# A helical minibinder against a bacterial imine deaminase

The target is a bacterial reactive intermediate/imine deaminase. Its binding site consists of one face of a helix and the loops around it.

Target sequence: MKKIIFTKNAPEPVGPYSQAVEKNGMLFISGQIGIDPSTGKLVAGDVSEQTDMVLKNIQAIVSEAGYGYNLQNILKCTIYLKDMAYYADMNSVYSKYFSSDAPARAAFAVRELPLDVMVEIEAIAMR

Starting minibinder, 94 residues: SEVDEEAVELIEGVVEGLEKLIELVEKGLKEADEDGISDEDSEPIEDQMDAIGKHVVKLRKIADKVENPRLRKLVKLTIDKTEDFFPKVNALIQ

Computed backbone of the complex, before any changes:
Amino acid sequence: MKKIIFTKNAPEPVGPYSQAVEKNGMLFISGQIGIDPSTGKLVAGDVSEQTDMVLKNIQAIVSEAGYGYNLQNILKCTIYLKDMAYYADMNSVYSKYFSSDAPARAAFAVRELPLDVMVEIEAIAMR
Amino acid sequence: SEVDEEAVELIEGVVEGLEKLIELVEKGLKEADEDGISDEDSEPIEDQMDAIGKHVVKLRKIADKVENPRLRKLVKLTIDKTEDFFPKVNALIQ
């Protein structure tokens, strides 16, 4: 039976999805955007501030699920950008969280993202 | 306040956790060979980092709600020191 992951330390779901779902040692993490869970609002700033908040939200979710605060058990990240012009600034922040043994990755621009954000990241973890 | 009391408890937990983490890293380094810190010594290091991380997640959420200004500054410093230290530990155990 799948396990539903929930924490108040990441943005609470506002629709028919979970922050993450676990089954058989695999954790599927919903795409995170730069909402600050303490205010419920998007962080101010550019893609760098949004990427940092996204990764902090992922940290909160994996920590709650028991998959490691340090992101060491993430196998795959998919990064959705509002525009490829944001890639370098996004990557600079991302590299602080994944300096060695980085997960598999896809990064690309999409037509639209929720709330007109600059970045969204989904991830898969395994233990 | 309840928020300020929670912040004190979380900071104390992070500080104690960091002290334990340093001891575990020192042990791993003393026992390390040319391949670095062993898997046997790395596992408790990772577990301790996870335990500290749970406190950091909670501190992040309450940081701007802490009423005492000096305590609020200490919360932010505690988070910053931990976030600066963890990548250095990761480099040693990867």

The binder addresses this site with its second and third helices. All structures and effects here come from comparing computed models of the interface, and none is measured. Each variant is compared with the template, the best design up to that point, which is initially the starting sequence.

## The surface around target Tyr69 and Asn70

Asn90Asp changes a residue on binder helix 3 that just grazes target Asn70. The mutation is predicted to destabilize the complex greatly, and no reliable binding arrangement emerges. The two side chains are almost the same size, so the added negative charge or the lost hydrogen bond donor is the likely cause.

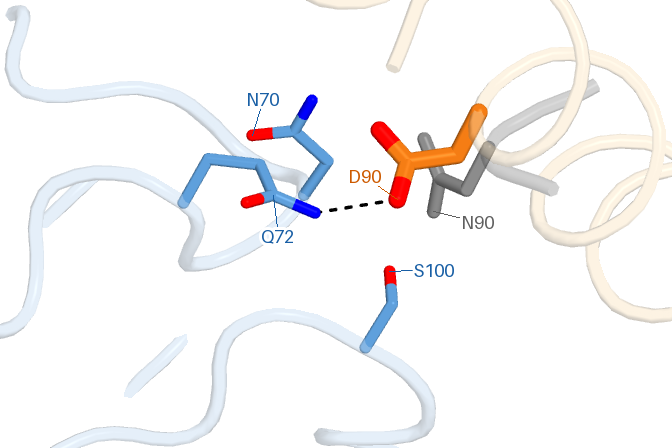
Asn90Asp, with the old side chain in gray, the new one in orange, and target Asn70, Gln72 and Ser100 in blue. Dashes in these pictures mark polar contacts in a single prediction; the discussion ignores those that don't recur across predictions.

Asp50Ser shortens a helix 2 residue that rests against target Gly68 and hydrogen bonds to the backbone of target Tyr69. Binding is predicted to weaken sharply, leaving the binder's placement uncertain. Serine probably lacks the reach and charge that make a carboxylate a good partner for a backbone amide.

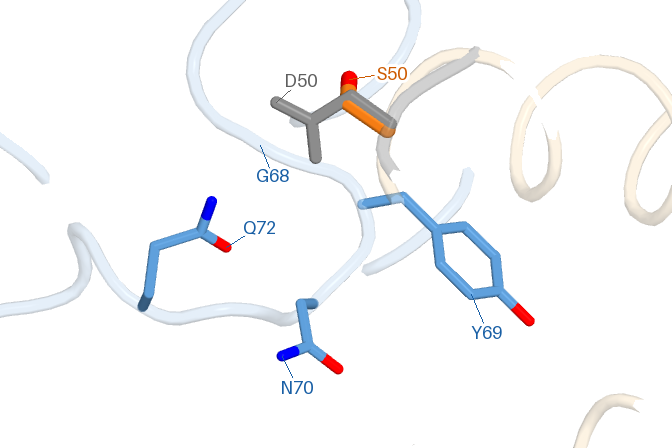
Asp50Ser, overlaid on the template's pose, with target Gly68, Tyr69, Asn70 and Gln72.

Binder Met49, on helix 2, makes only glancing contact with target Asn70. Met49Arg is predicted to destabilize the complex severely. There is no dependable model of the new contacts, but a charged group may be hard to accommodate where hydrophobic methionine fits.

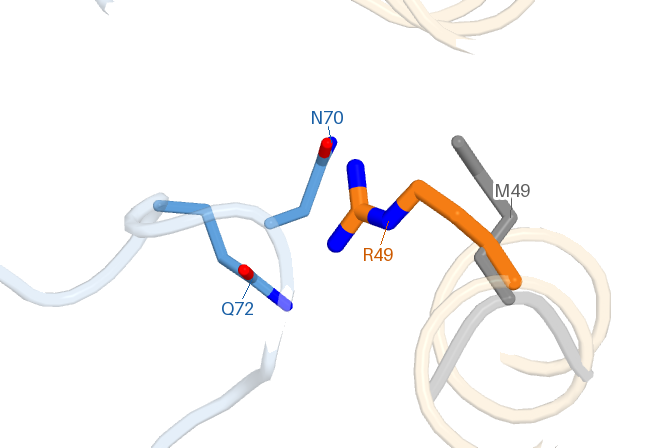
Met49Arg, overlaid on the template's pose, beside target Asn70 and Gln72.

Arg60Trp replaces a helix 2 arginine that lies against target Lys56 and Tyr69 and hydrogen bonds to target Gln59 and Tyr69. Predicted binding is much weaker, with no well-defined complex. The mutation removes a positive charge close to that of Lys56, but the rigid indole presumably cannot reproduce arginine's hydrogen bonds.

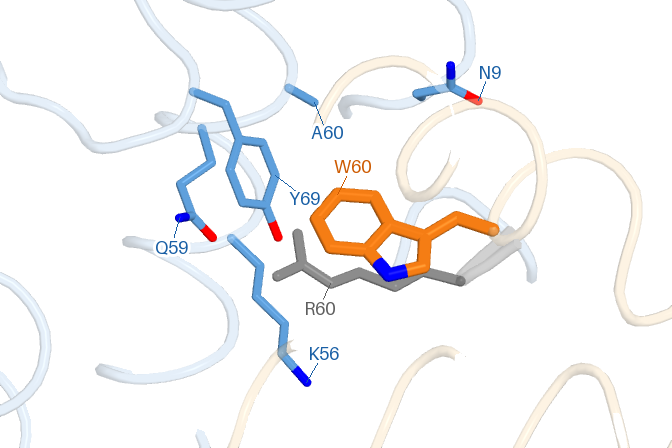
Arg60Trp among target Asn9, Lys56, Gln59, Ala60 and Tyr69.

On binder helix 3, Phe86Tyr adds a hydroxyl to a ring that leans on target Tyr69. This is predicted to weaken binding, and the docking becomes uncertain. The hydroxyl may crowd the contact or lose its water without finding another partner.

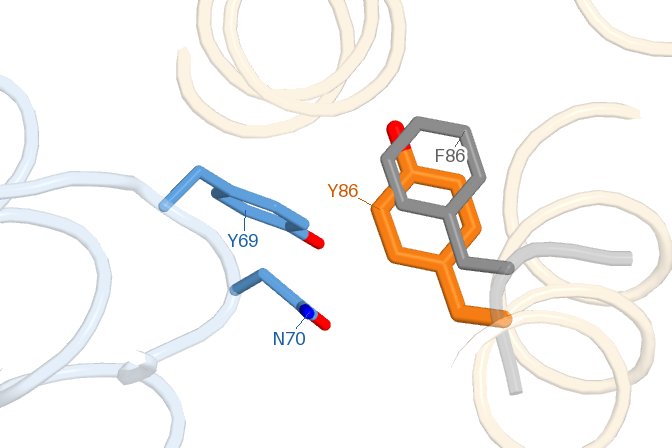
Phe86Tyr next to target Tyr69 and Asn70.

Val57Gln alters a helix 2 residue nestled among target Asn9, Ala60 and Tyr69. A large destabilization is predicted, and the binder cannot be placed with confidence. A longer, polar side chain seems poorly suited to the space that compact valine fills.

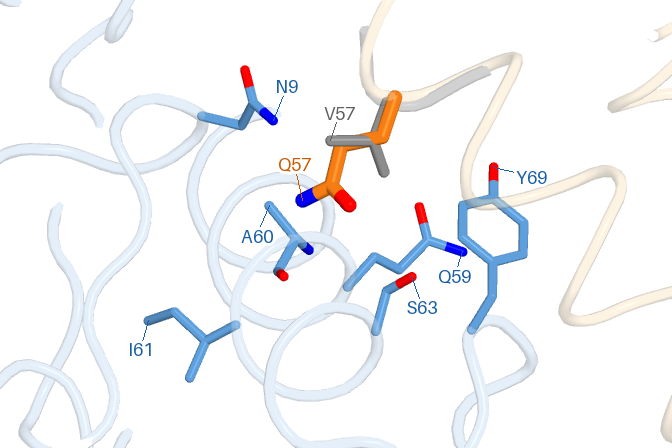
Val57Gln, overlaid on the template's pose, with target Asn9, Gln59, Ala60, Ile61, Ser63 and Tyr69.

Gly53Lys adds a long, charged side chain where binder helix 2 brushes target Ser63 and Tyr69. It is predicted to weaken binding greatly and yields no trustworthy arrangement. Glycine may matter for the room it leaves, letting the helix approach closely. The starting design remains the template.

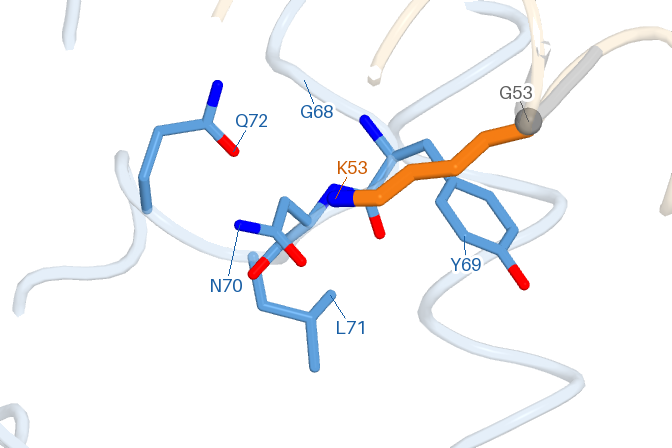
Gly53Lys, overlaid on the template's pose, with target Gly68 through Gln72.

## The interface rim and binder helix 1

Asp64Ala trims a helix 2 residue that has no consistent contact with the target. The mutation is predicted to stabilize the complex. Ala64 only skims target Ser38 and Thr39. Elsewhere, binder Glu83 gains a salt bridge to target Lys56, while binder Lys61 loses its packing against target Ser38. Removing an acid near the loop bearing target Asp36 may help, as may alanine's preference for helices. Asp64Ala enters the template.

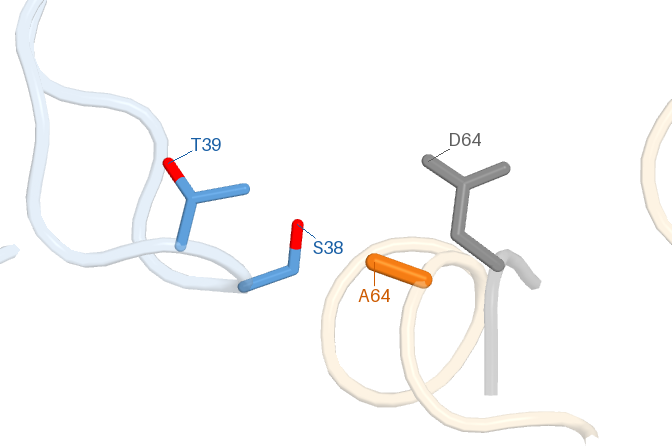
Asp64Ala opposite target Ser38 and Thr39.

Val3Glu places an acid on binder helix 1, where valine makes no lasting target contact. Predicted binding is essentially unchanged. Glu3 also stays clear of the target, which probably explains the indifference. Binder Val56 packs against target Tyr69 here, a contact that comes and goes between models. The template keeps Val3.

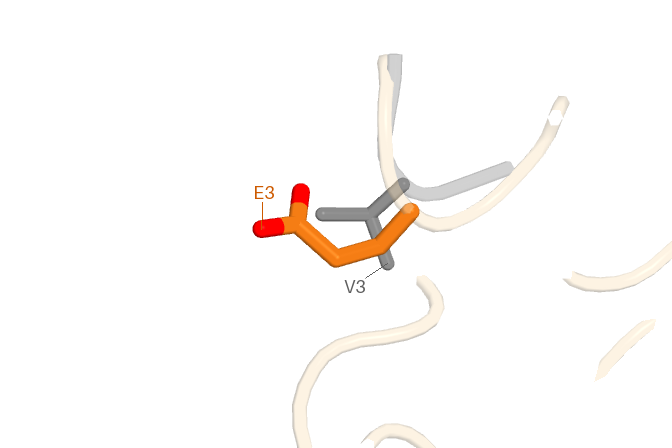
Val3Glu, with no target residue near enough to be drawn.

## The central patch and its flanks

Arg60Tyr puts a phenol in place of the binder arginine that spans target Lys56, Gln59 and Tyr69. The complex is predicted to be far less stable, and its geometry is unresolved. As with tryptophan, an aromatic ring appears unable to replace a flexible chain tipped with several hydrogen bond donors.

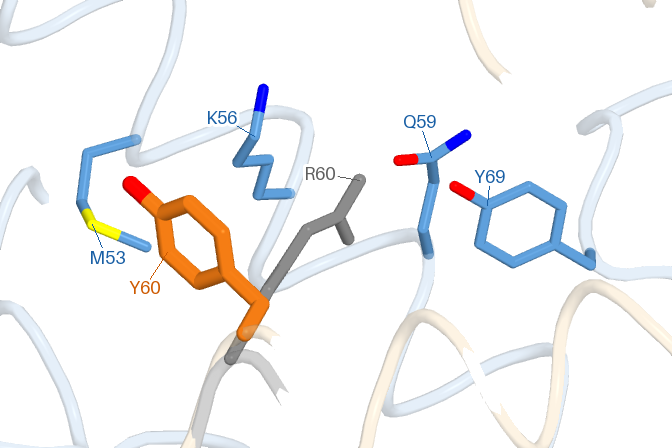
Arg60Tyr with target Met53, Lys56, Gln59 and Tyr69.

Arg60Glu reverses the charge of that same arginine, next to the positive target Lys56. This is predicted to weaken binding drastically, with no credible bound structure. Glutamate could in principle pair with the lysine, but arginine's length and hydrogen bonding seem to count for more than matching the nearest charge.

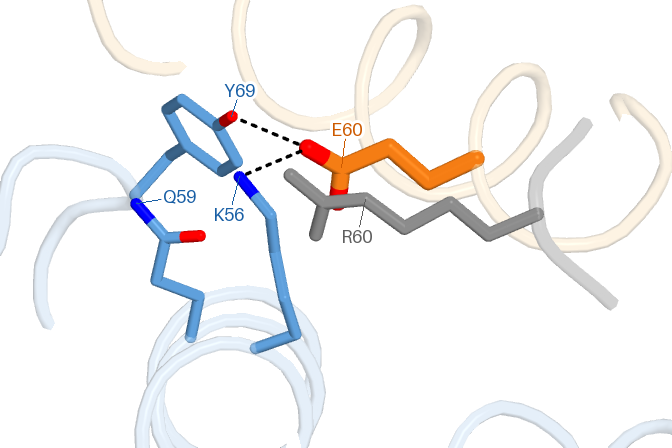
Arg60Glu facing target Lys56, Gln59 and Tyr69.

Asn90Asp, now on the template containing Ala64, again changes the binder's light contact with target Asn70. It is predicted to destabilize the complex, though less severely than before. This time Asp90 forms a modelled hydrogen bond to Asn70, and binder Val56 meets target Tyr69. These contacts do not explain the loss, which may reflect the cost of partly shielding a charge from water.

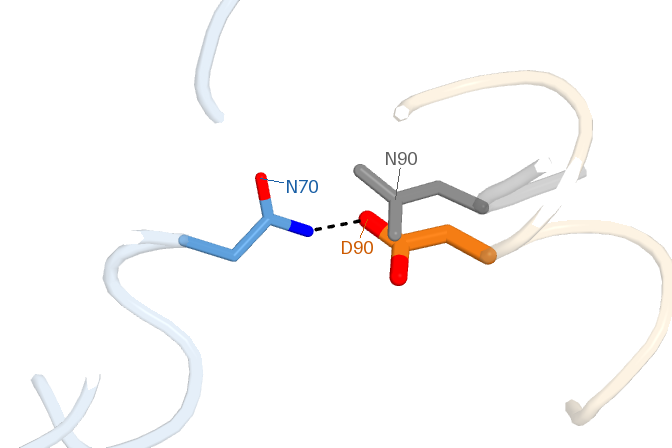
Asn90Asp beside target Asn70.

Binder Lys61, on helix 2, lies against target Lys8 and Asn9 and hydrogen bonds to the Lys8 backbone. Lys61Gln is predicted to weaken binding. Glutamine leaves Lys8, touches target Asn9, Pro37 and Ser38, and hydrogen bonds to the Ser38 backbone, while binder Val56 again meets target Tyr69. The new contacts perhaps fail to repay the cost of confining a polar amide between two loops.

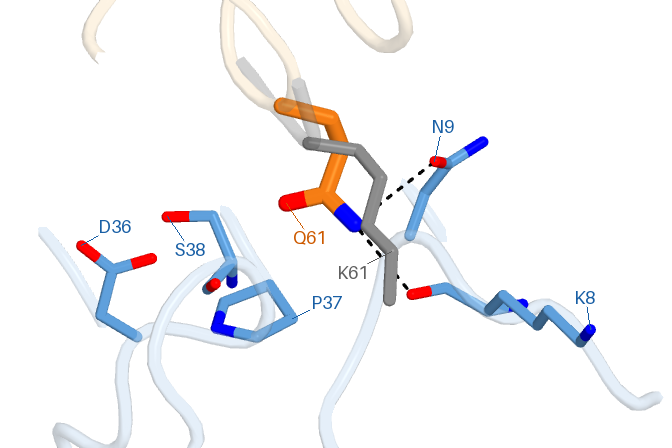
Lys61Gln with target Lys8, Asn9, Asp36, Pro37 and Ser38.

Val57Leu adds one carbon to the binder side chain seated among target Asn9, Ala60 and Tyr69. The predicted destabilization is large. Leucine keeps Ala60 and Tyr69 but loses Asn9, and the salt bridge from binder Glu83 to target Lys56 disappears. Taken with the glutamine variant, this suggests that a longer side chain disturbs the fit whether it is polar or hydrophobic. The template still carries only Asp64Ala.

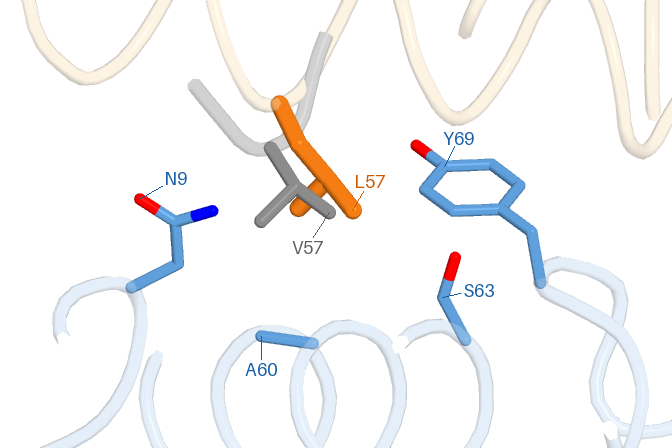
Val57Leu among target Asn9, Ala60, Ser63 and Tyr69.

## The loops bearing target Asp36 and Gly68

Ala63Arg lengthens a helix 2 residue with no regular target partner. The mutation is predicted to strengthen binding. Arg63 forms a salt bridge with target Asp36, and binder Lys61 and Ala64 gain backbone hydrogen bonds to target Ser38. The charge pair probably secures this end of the helix against the loop. Ala63Arg joins Asp64Ala in the template.

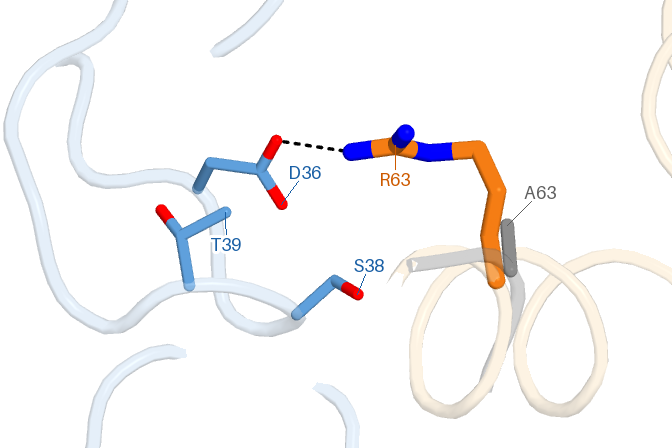
Ala63Arg with target Asp36, Ser38 and Thr39.

Lys61Asp replaces a binder lysine that now touches target Lys8, Asn9 and Pro37, hydrogen bonds to the backbones of Lys8 and Pro37, and bonds through its own backbone to target Ser38. Much weaker binding is predicted. Asp61 retains only Asn9, binder Arg63 loses its salt bridge, and binder Ala64 parts from Ser38. A carboxylate near backbone carbonyls and target Asp36 plausibly repels the loop.

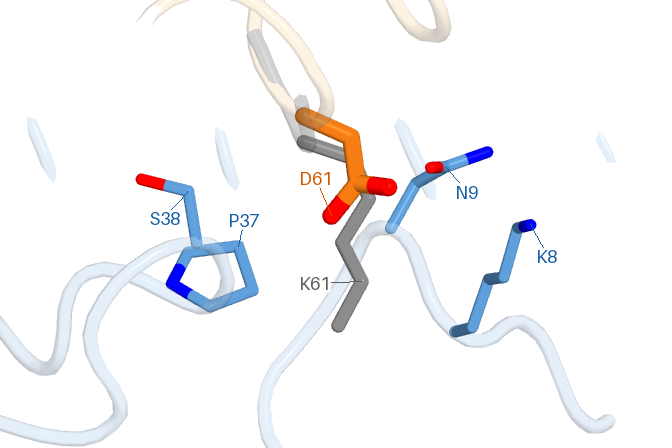
Lys61Asp near target Lys8, Asn9, Pro37 and Ser38.

Binder Asp50 still contacts target Gly68 and the Tyr69 backbone, and in this template it also hydrogen bonds to target Gln72. Asp50Val is predicted to destabilize the complex greatly, leaving no settled binding mode. A likely reason is that valine's side chain can make neither hydrogen bond.

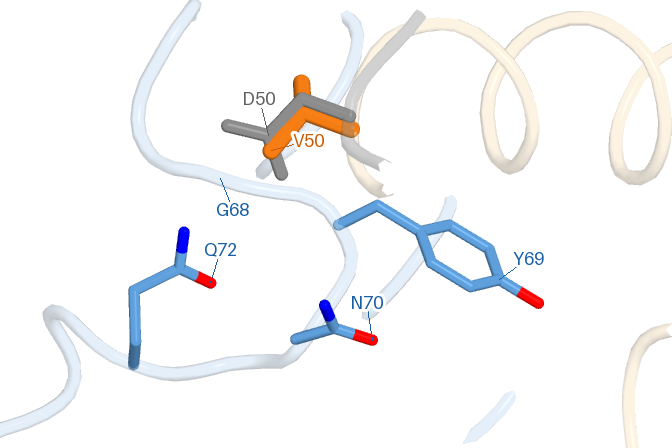
Asp50Val, overlaid on the template's pose, with target Gly68, Tyr69, Asn70 and Gln72.

Asp50Phe exchanges the same aspartate, facing target Gly68, Tyr69 and Gln72, for a large ring. Predicted binding weakens steeply, and the binder's position is again unclear. Together with serine and valine, this points to a need for the carboxylate that extra hydrophobic surface cannot meet. The template remains Ala63Arg/Asp64Ala.

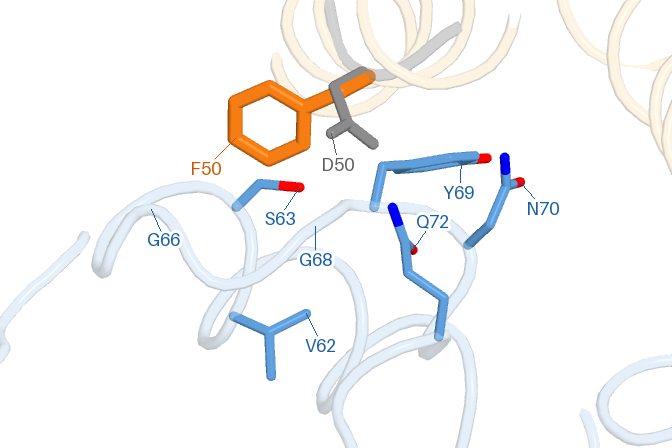
Asp50Phe, overlaid on the template's pose, with target residues including Gly68, Tyr69, Asn70 and Gln72.

Lys61Ala cuts back to a methyl group the binder side chain that reaches target Lys8, Asn9 and Pro37. This is predicted to stabilize the complex. Ala61 gives up the hydrogen bonds but fits against Asn9 and Pro37, while binder Lys65 settles on target Ser38 and binder Val56 on target Tyr69. A small, helix-favoring residue may let the loops pack without the cost of confining a polar group. That would also fit the glutamine and aspartate results, although glutamine belongs to an earlier template. Lys61Ala is kept.

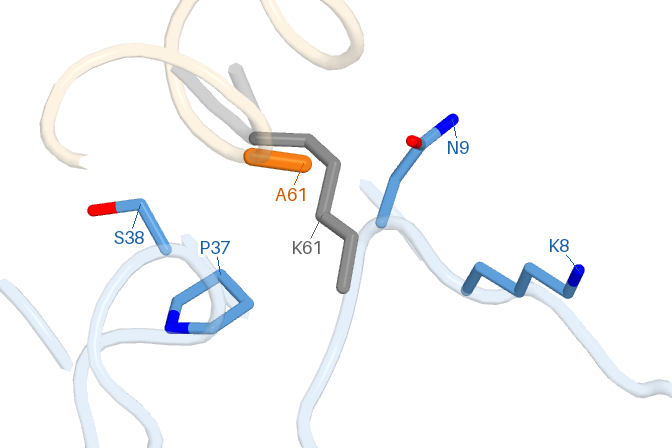
Lys61Ala with target Lys8, Asn9, Pro37 and Ser38.

## The whole interface

The best design of the series is Lys61Ala/Ala63Arg/Asp64Ala, which is predicted to bind much more strongly than the starting design and has a confidently modelled interface.

Final sequence: SEVDEEAVELIEGVVEGLEKLIELVEKGLKEADEDGISDEDSEPIEDQMDAIGKHVVKLRAIRAKVENPRLRKLVKLTIDKTEDFFPKVNALIQ

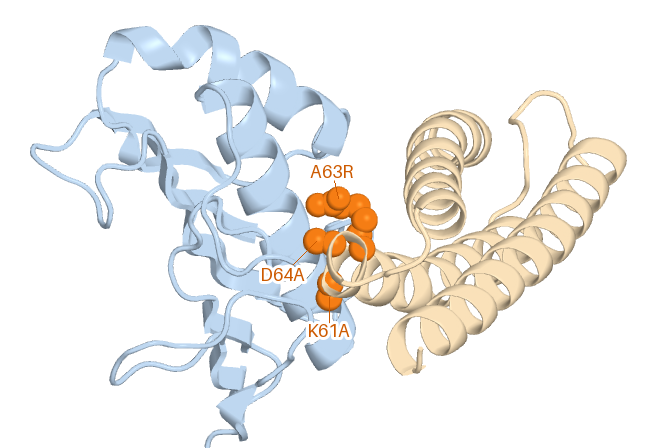
The final complex, with the target in pale blue, the binder in pale orange, and the side chains that differ from the start as orange spheres.

The predictions favor a binder that surrounds target Tyr69 with Val56, Val57, Arg60 and Phe86, and holds its backbone with Asp50. Binder position 57 suits compact valine, position 60 the reach and hydrogen bonding of arginine despite the nearby target Lys56, and position 50 a carboxylate. Binder Met49, Gly53, Phe86 and Asn90 are each preferred to the one alternative tried. Toward the target's Asp36 loop, the predictions favor alanine at binder positions 61 and 64 and an arginine at 63 to pair with that acid. Binder Glu83 pairs with target Lys56, though no variant tests it directly.

On the binder, the models argue against aromatic or acidic residues at 60, longer side chains at 57, uncharged replacements at 50, long basic residues at 49 and 53, a ring hydroxyl at 86, and aspartate at 61, 64 or 90.